Q: The target is an HNH domain-containing protein from Bacillaceae. Both the structures and the binding effects discussed here are computed by a model, not measured.

Target: MAAIPKPNHKRRVPKRVNRGKFNKETREKVNDRDRGLCQQCGQVGTEVHHVMFKSRGGRGVFTNALTLCNGCHIQVHKDNELADYWIDVYTDRYGPNFYKDEWDLR

Starting antibody, heavy and light chains: VH: EVQLLESGGGLVQPGGSLRLSCAASGLNSKYANSTWVRQAPGKGLEWVSGINGFGGSTYYADSVKGRFTISRDNSKNTLYLQMNSLRAEDTAVYYCAKSYEPWGGLRYWGQGTLVTVSS VL: DIQMTQSPSSLSASVGDRVTITCRSSQGISSFLAWYQQKPEKAPQSLIYAADSLESGVPSRFSGSGSGTDFTLTISNLQPEDFATYYCQQNYSYPFTFGGGTKVEIK

Backbone model:
Amino acid sequence: MAAIPKPNHKRRVPKRVNRGKFNKETREKVNDRDRGLCQQCGQVGTEVHHVMFKSRGGRGVFTNALTLCNGCHIQVHKDNELADYWIDVYTDRYGPNFYKDEWDLR
Amino acid sequence: EVQLLESGGGLVQPGGSLRLSCAASGLNSKYANSTWVRQAPGKGLEWVSGINGFGGSTYYADSVKGRFTISRDNSKNTLYLQMNSLRAEDTAVYYCAKSYEPWGGLRYWGQGTLVTVSS
Amino acid sequence: DIQMTQSPSSLSASVGDRVTITCRSSQGISSFLAWYQQKPEKAPQSLIYAADSLESGVPSRFSGSGSGTDFTLTISNLQPEDFATYYCQQNYSYPFTFGGGTKVEIK
């Protein structure tokens, strides 16, 4: 049997890859940036929040990630003003495409 | 577009009082970490006071503690600095500055308002 | 309080030069250090946050480095618009103290 070499395509999007997930490397970078603390209340951070929600096209990229505790994470999902606040912050910090990955921008 | 506009500066005698205001637009100050920074003529920058966006905890430099009070009115999107018992060494341009993220530093600055404390 | 010591207090350089400004904290501050540029008669502007991250719109000739206690701002290929005073600031713990400033003069 002739083995077909896997394509050497860094940055190719496999159909099976969940582009909304934060991988381990991204979670570690976010934890270092955020000091392991909830960025709203200052308690221990336990969740990595998608600033642009996954349901709205938010990807698992560092520039879409925010450390929150469980209570603040629940709050941001229930309070549109607060969710929009963080979108505005990240838009100003990282630009209008902050939640997109390289495949969105190709 | 975020804009910060300070007001309330002026000439005041030692022992007097002033209230500085910082009106924000393009930014909901309810959640922003807000800061007053001053600069005496010909001198460097000095951090004066801050208020956290979440929780509203307040902090002061030792040089102003007990004399200055930082506060905010979220309905007016406005930050305040009440300055009492003013001294000659309080003479400076006072800047309003704001940040959202603890890692981000002071990203937004107003143009400053001059406070002169002189007999 | 954390003291921030900047050096030099001033320097003169020519357009095209590479200049280096240092900032030292009196205790460890991890990477919680920012750099600001202030031109005469103007408010400061943020250049670098988190020790080495450029603010949006800041030219790539600016760079920051360091962690812990020793930090550096470097301007490669100095331009006339870079004539200004530069300040570091730690945002690790209150009060968020500034360095004394470095005035960069163009010859």

Counting residues straight along each chain, what is the expected affinity change for heavy-chain p.Ala32Met, a substitution in CDR-H1?

A: A large increase is predicted, so Met32 joins the reference. Ala32 only grazes the target's Tyr85, whereas Met32 rests firmly against it. Nearby, heavy-chain Tyr31 gains a hydrogen bond to the target's Asp79, though heavy-chain Phe54 loses touch with Trp86. A likely reason is size: the longer nonpolar side chain covers more of Tyr85.

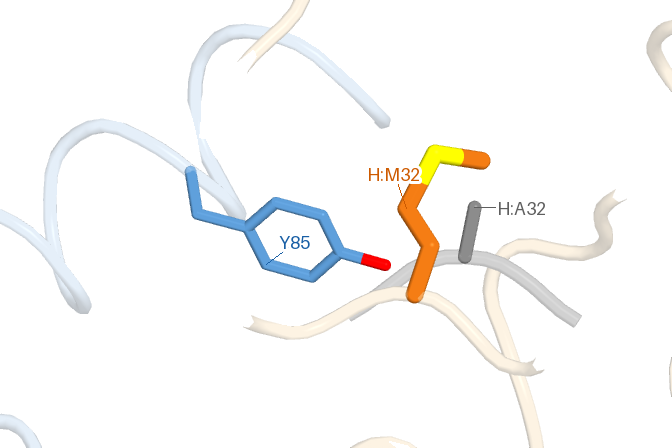
Close-up of heavy-chain p.Ala32Met near the target's Tyr85, with the old side chain in gray, the new one in orange and the target in blue. Only one of the repeated predictions is pictured each time, with dashes for its possible hydrogen bonds; the text goes by what most predictions agree on, which may be fewer bonds.

Q: Relative to that new reference, would heavy-chain p.Glu101Gln/p.Trp103Tyr/p.Gly104Asp/light-chain p.Tyr49Arg be expected to raise or lower binding? The first three sit in CDR-H3, the last in the light-chain framework.

A: Raise it, most likely, and all four are carried forward. Glu101 has a salt bridge with the target's Arg93; Gln101 trades it for hydrogen bonds to Gln39 and Arg93. Tyr103 leaves Gly42 but forms a backbone hydrogen bond to Arg35. Asp104 adds a salt bridge with Arg93 where Gly104 had no lasting contact. Light-chain Arg49 still touches Arg93, despite sharing its charge and that of Arg35. The new acid beside Arg93 may help, but the step cannot divide the credit.

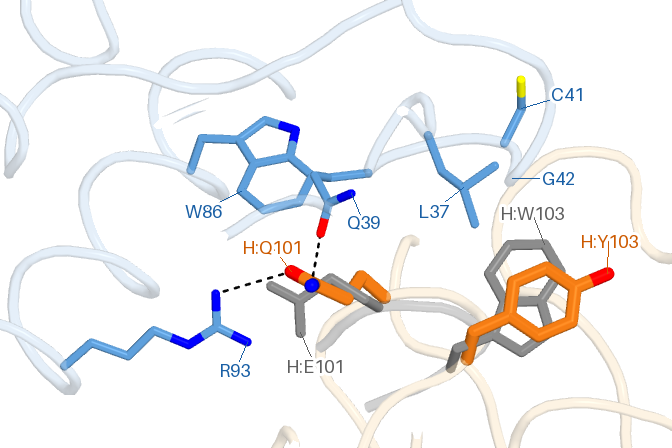
Close-up of heavy-chain p.Glu101Gln and p.Trp103Tyr, with the target's Leu37, Gln39, Cys41, Gly42, Trp86 and Arg93.

Q: Report the expected binding outcome of heavy-chain p.Pro102Thr, also in CDR-H3, relative to the reference.

A: Likely impaired, so Pro102 stays. It lies against the target's Gln40, Cys41 and Gly42, and Thr102 keeps none of that contact. Tyr31 also loses its hydrogen bond to Asp79, while Phe54 picks up Tyr85 and Trp86. The more polar threonine is probably a poorer neighbor for this patch than proline.

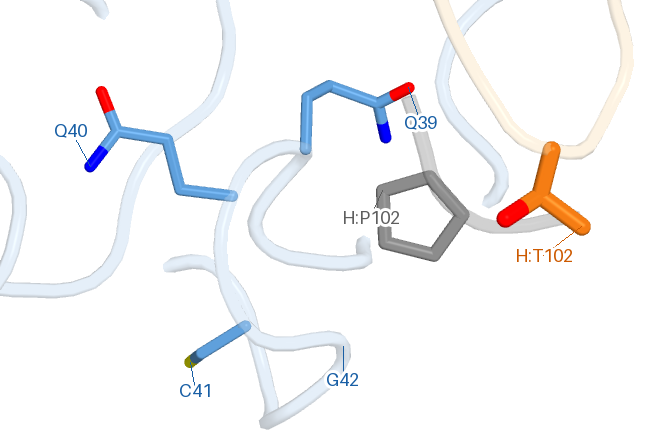
Close-up of heavy-chain p.Pro102Thr, with the target's Gln39, Gln40, Cys41 and Gly42.

Q: So if I introduce heavy-chain p.Ser99Thr/p.Tyr100Met, two neighbors in CDR-H3, does binding go down?

A: Yes, it is predicted to drop sharply, and the reference is unchanged. Tyr100 touches the target's Val89 and Asp92, hydrogen-bonds to Asp92, and makes a backbone hydrogen bond to Tyr85. Met100 keeps the backbone bond and Val89 but loses Asp92. Residue 99 goes from slight contact with Tyr85 to none. Methionine has no hydroxyl to offer Asp92, which may account for part of the drop, though the two substitutions are not separated.

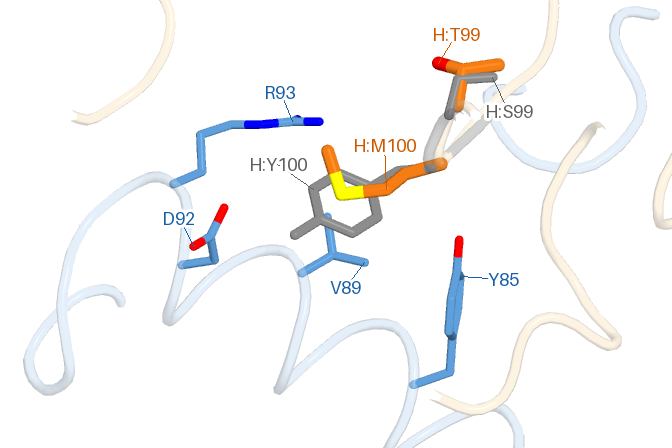
Close-up of heavy-chain p.Ser99Thr and p.Tyr100Met, with the target's Tyr85, Val89, Asp92 and Arg93.

Q: Up, down, or flat: binding after heavy-chain p.Met32Ala/p.Phe54Ile/p.Gln101Glu/light-chain p.Arg49Tyr? Three of these restore starting residues; Phe54Ile, in CDR-H2, is new.

A: Down, by a large predicted margin, so none is kept. Ala32 again only grazes the target's Tyr85. Ile54 holds Gln40 but gives up Gln75 and Leu82. Glu101 regains a salt bridge with Arg93 yet loses the hydrogen bond to Gln39, and light-chain Tyr49 scarcely reaches Arg93. Since Met32 alone brought a large predicted gain earlier, removing it probably contributes; the other shares are unknown.

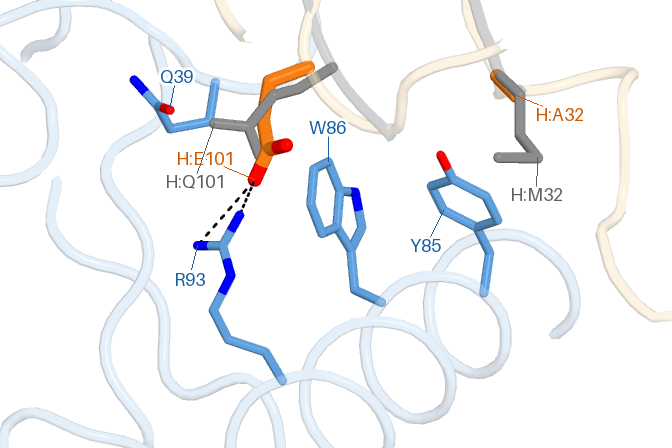
Close-up of heavy-chain p.Met32Ala and p.Gln101Glu, with the target's Gln39, Tyr85, Trp86 and Arg93.

Q: Would you expect heavy-chain p.Phe54Tyr/light-chain p.Ser31Thr, in CDR-H2 and CDR-L1, to destabilise the binder–target complex?

A: No, the complex is likely stabilised, and both substitutions enter the reference. Phe54 lies against the target's Gln40, Gln75 and Leu82; Tyr54 keeps Gln40 and turns to Cys41 and Cys72. Light-chain Thr31 preserves the backbone hydrogen bond to Arg35 that Ser31 made. The altered contacts suggest that the still aromatic but more polar Tyr54 matters here, but the pair was not split.

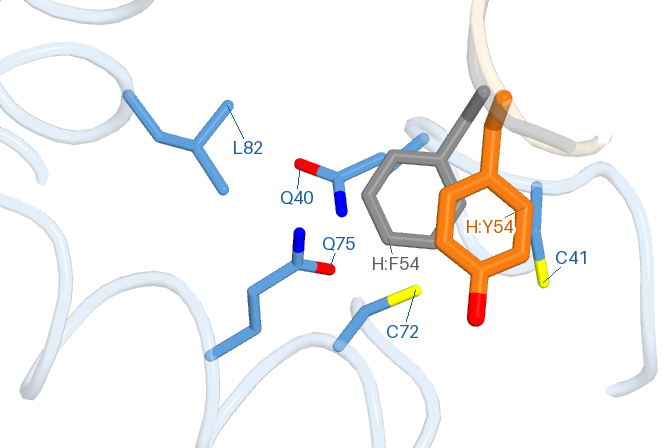
Close-up of heavy-chain p.Phe54Tyr, with the target's Gln40, Cys41, Cys72, Gln75 and Leu82.

Q: What is the expected affinity change for heavy-chain p.Tyr31Ile/p.Met32Val/p.Tyr100Lys/p.Tyr103Leu, two substitutions in CDR-H1 and two in CDR-H3?

A: A large decrease is predicted, and the reference stands. Tyr31 hydrogen-bonds to the target's Asp79 and Glu81; Ile31 loses both and settles around Tyr85, Asp88, Val89 and Asp92. Val32 finds no lasting contact. Lys100 gains a salt bridge with Asp92 but drops Tyr85 and Val89, and Leu103 loses the backbone bond to Arg35. Isoleucine's side chain cannot hydrogen-bond to those acids, a plausible part of the cost, but the whole binder also sits differently.

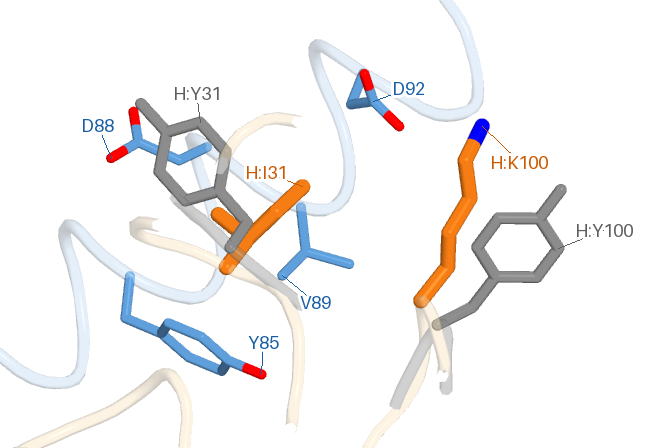
Close-up of heavy-chain p.Tyr31Ile and p.Tyr100Lys, the old binder laid onto the new pose, with the target's Tyr85, Asp88, Val89 and Asp92.

Q: Relative to the reference, would heavy-chain p.Tyr54Arg/p.Pro102Leu/p.Tyr103Ser/p.Tyr108Ile be expected to raise or lower binding?

A: Lower it, most likely, and by a lot; nothing is carried forward. In the reference, Tyr54 and Pro102 both touch the target's Gln40 and Cys41, Tyr54 also reaches Cys72, and Tyr103 touches Gly42 and bonds through its backbone to Arg35. Tyr108 only brushes Asp92. With all four replaced, the model cannot place the binder reliably, so there are no trustworthy new contacts with which to explain the drop.

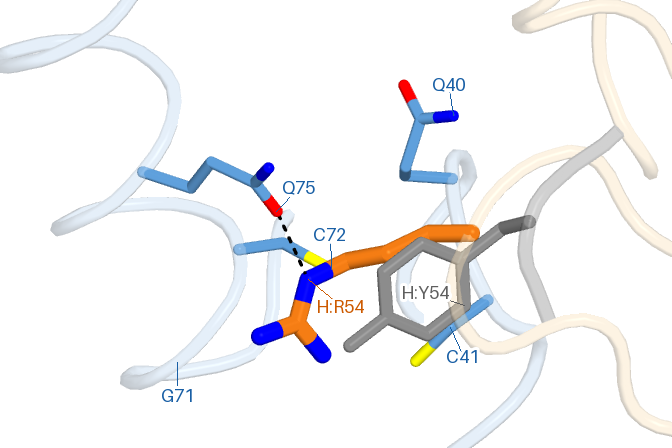
Close-up of heavy-chain p.Tyr54Arg, with the target's Gln40, Cys41, Gly71, Cys72 and Gln75.

Q: Report the expected binding outcome of heavy-chain p.Pro102Gln, on its own, relative to the reference.

A: Likely impaired, and strongly, so proline remains. Pro102's contact with the target's Gln40 and Cys41 disappears with Gln102. The effect spreads: Tyr54 leaves Cys72, and Gln101 loses its hydrogen bonds to Gln39 and Arg93. A longer, polar side chain probably does not suit the space that compact proline fills.

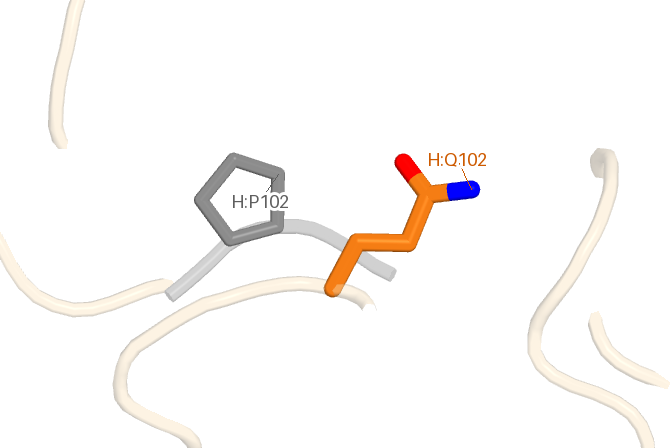
Close-up of heavy-chain p.Pro102Gln, the old binder laid onto the new pose, with no target residue near enough to be drawn.

Q: So if I introduce heavy-chain p.Tyr54Arg/light-chain p.Phe32Trp, does binding go down?

A: Yes, a large drop is predicted, and the reference holds. Arg54 keeps only the target's Cys41, losing Gln40 and Cys72. In CDR-L1, Trp32 touches Arg35 and Leu37 just as Phe32 does. The contacts therefore point toward residue 54, where a charged chain replaces an aromatic ring, but this pair alone cannot prove it.

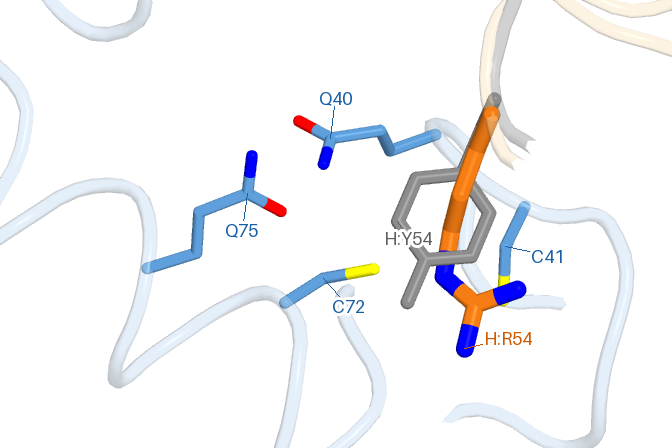
Close-up of heavy-chain p.Tyr54Arg, with the target's Gln40, Cys41, Cys72 and Gln75.

Q: Up, down, or flat: binding after heavy-chain p.Ser99Ala/p.Tyr108Arg, both in CDR-H3?

A: Flat, by prediction, so the reference is kept as it was. Ala99 grazes the target's Tyr85 much as Ser99 does. Arg108 turns a faint touch on Asp92 into a salt bridge, yet no gain is expected. Perhaps the added charge is redundant, since heavy-chain Arg107 already pairs with Asp92.

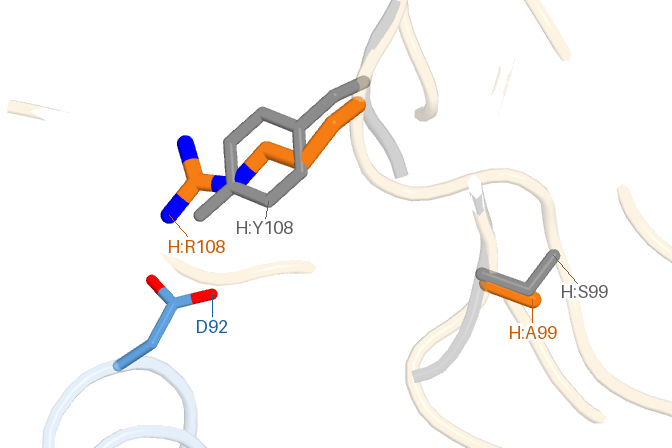
Close-up of heavy-chain p.Ser99Ala and p.Tyr108Arg, with the target's Asp92.

Q: Would you expect heavy-chain p.Tyr54Ser/p.Tyr100Glu/p.Gln101Gly/light-chain p.Thr31Ser to destabilise the complex?

A: Yes, the complex is likely destabilised, to a large degree, and the reference is untouched. Ser54 barely reaches the target's Gln40. Glu100 keeps the backbone bond to Tyr85 and gains a salt bridge with Arg93, but loses Asp92. Gly101 gives up the hydrogen bonds to Gln39 and Arg93, and light-chain Ser31 no longer bonds to Arg35. Smaller side chains at 54 and 101 probably leave too little contact, though no single substitution can be blamed.

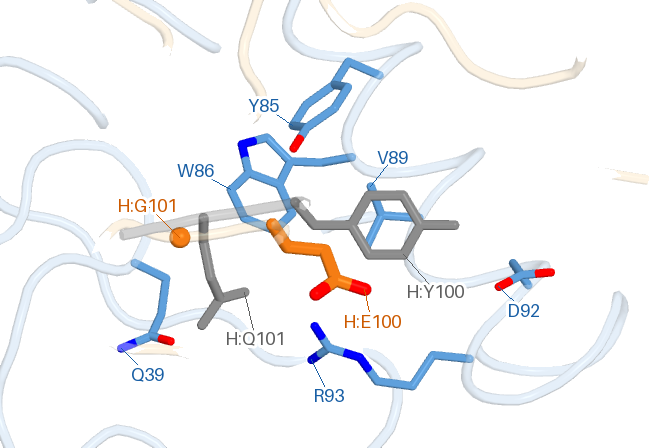
Close-up of heavy-chain p.Tyr100Glu and p.Gln101Gly, with the target's Gln39, Tyr85, Trp86, Val89, Asp92 and Arg93.

Q: What is the expected affinity change for heavy-chain p.Tyr54Phe/p.Gly55Ser/p.Asp104Ile/light-chain p.Arg49Tyr?

A: A decrease is predicted, so the reference stays. Phe54 exchanges the target's Cys41 and Cys72 for Leu82, Tyr85 and Trp86, while keeping Gln40. Residue 55 has no lasting contact either way. Ile104 loses the salt bridge with Arg93, and light-chain Tyr49 scarcely touches that arginine. An uncharged isoleucine cannot pair with Arg93, which may be one cost among several.

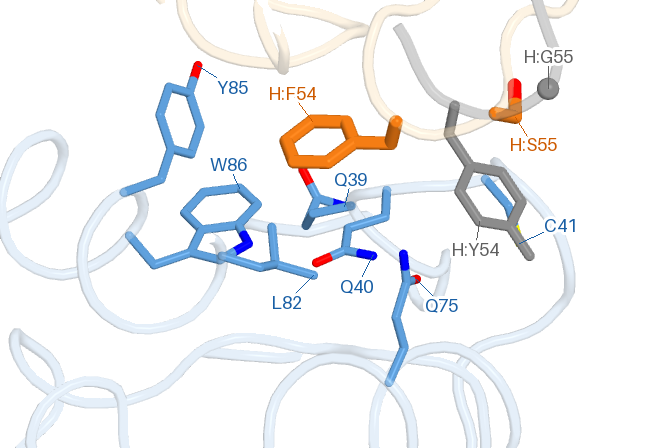
Close-up of heavy-chain p.Tyr54Phe and p.Gly55Ser, with the target's Gln39, Gln40, Cys41, Gln75, Leu82, Tyr85 and Trp86.

Q: Relative to the reference, would heavy-chain p.Tyr54Phe/p.Pro102Val be expected to raise or lower binding?

A: Lower it, most likely, by a large margin, and neither is adopted. Phe54 now touches only the target's Gln40, and Val102 merely skims Gln39 and Gln40, so contact with Cys41 is lost from both positions. Valine is nonpolar too, which suggests that proline's fit here depends on more than polarity.

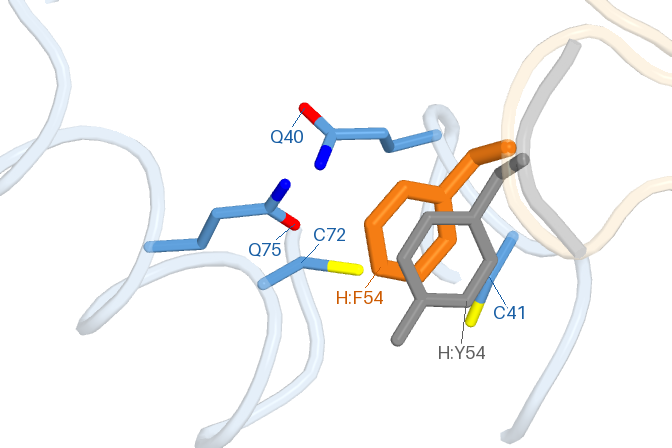
Close-up of heavy-chain p.Tyr54Phe, with the target's Gln40, Cys41, Cys72 and Gln75.

Q: Report the expected binding outcome of heavy-chain p.Pro102Ile relative to the reference.

A: Likely impaired, so Pro102 is retained. Ile102 still meets the target's Cys41 but loses Gln40, while Tyr100 gains contact with Arg93. The bulkier side chain probably fits this spot less well, even though it is also nonpolar.

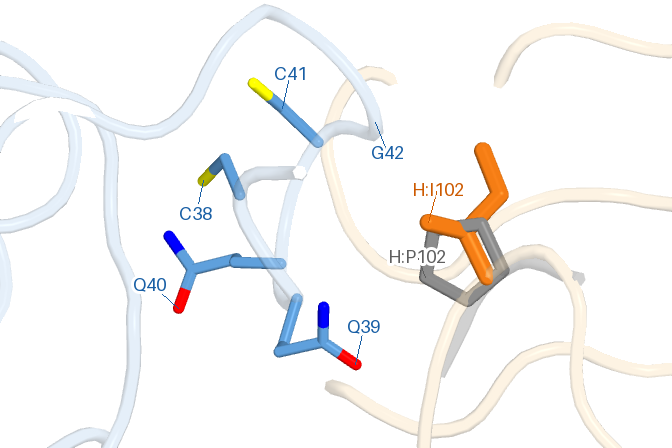
Close-up of heavy-chain p.Pro102Ile, with the target's Cys38, Gln39, Gln40, Cys41 and Gly42.

Q: So if I introduce heavy-chain p.Tyr31Lys/p.Gln101Trp/light-chain p.Thr31Ser/p.Phe32Asp, does binding go down?

A: Yes, a large drop is predicted, and the reference does not change. Lys31 still touches the target's Glu81, Leu82 and Tyr85 but loses the hydrogen bonds to Asp79 and Glu81. Trp101 leaves Gln39 for Leu66, Trp86, Val89, Tyr90 and Arg93. Light-chain Ser31 loses its contact, while Asp32 gains a salt bridge with Arg35. The binder shifts as a whole; tryptophan's bulk may contribute, but the four effects cannot be separated.

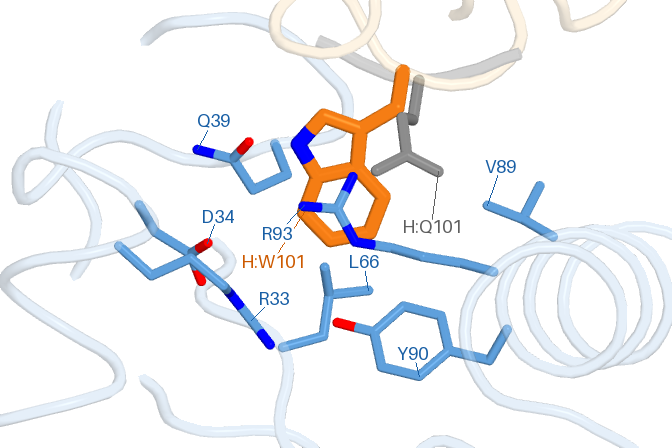
Close-up of heavy-chain p.Gln101Trp, the old binder laid onto the new pose, with the target's Arg33, Asp34, Gln39, Leu66, Val89, Tyr90 and Arg93.

Q: Up, down, or flat: binding after light-chain p.Ser56Asn, in CDR-L2?

A: Flat, by prediction, so Ser56 stays. Asn56 keeps the hydrogen bond to the target's Asp92 and touches that residue a little more. Both side chains are polar and uncharged, which probably explains why so little changes.

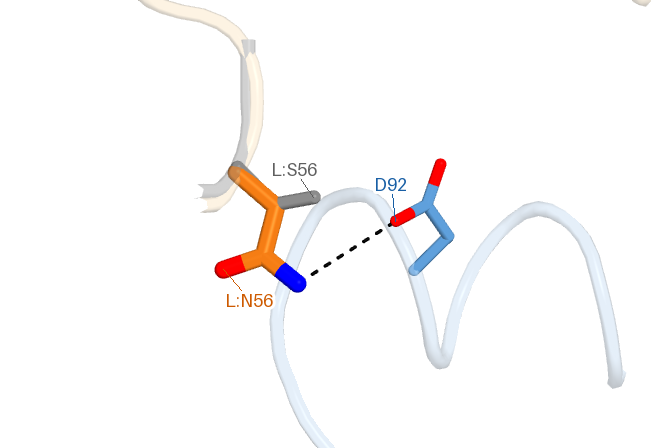
Close-up of light-chain p.Ser56Asn, with the target's Asp92.

Q: Which design is the best overall?

A: The reference set when Tyr54 and light-chain Thr31 came in. It carries heavy-chain p.Ala32Met/p.Phe54Tyr/p.Glu101Gln/p.Trp103Tyr/p.Gly104Asp and light-chain p.Ser31Thr/p.Tyr49Arg, and is predicted to bind far better than the start.

Final antibody, heavy and light chains: VH: EVQLLESGGGLVQPGGSLRLSCAASGLNSKYMNSTWVRQAPGKGLEWVSGINGYGGSTYYADSVKGRFTISRDNSKNTLYLQMNSLRAEDTAVYYCAKSYQPYDGLRYWGQGTLVTVSS VL: DIQMTQSPSSLSASVGDRVTITCRSSQGISTFLAWYQQKPEKAPQSLIRAADSLESGVPSRFSGSGSGTDFTLTISNLQPEDFATYYCQQNYSYPFTFGGGTKVEIK

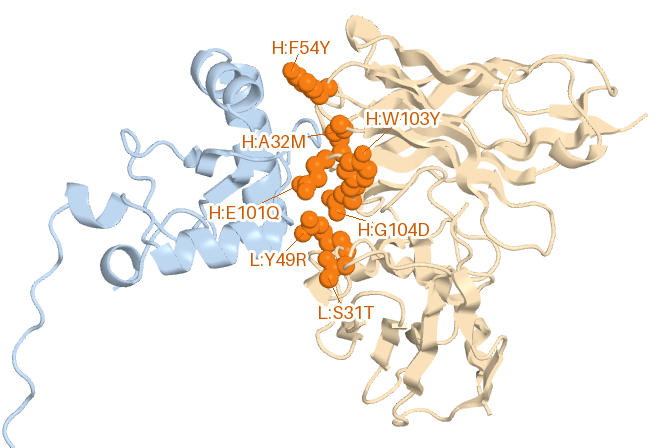
The whole final complex, target in pale blue and binder in pale orange, with the side chains that differ from the start as orange spheres.

Q: What does this target want from a binder?

A: The predictions favor a heavy-chain-led interface. The clearest lessons come from single substitutions: at 32, methionine against the target's Tyr85 beats alanine; at 102, proline beside Gln40 and Cys41 beats threonine, glutamine and isoleucine.

Other preferences are less certain, because substitutions came together. At 54, tyrosine near Gln40, Cys41 and Cys72 looks best; groups containing arginine, serine, isoleucine or phenylalanine all fell. Tyrosines at 31 and 100 suit the acidic Asp79, Glu81 and Asp92 through hydrogen bonds. Glutamine at 101 serves Gln39 and Arg93, and aspartate at 104 offers Arg93 an opposite charge. Light-chain Arg49 arrived with a predicted gain despite sitting near two arginines, so its own value is unclear.

Light-chain 56 accepts serine or asparagine, and the paired substitutions at heavy-chain 99 and 108 changed little. What the predictions advise against is replacing Pro102, trimming Met32 back to alanine, or trusting a new salt bridge to make up for lost contacts elsewhere.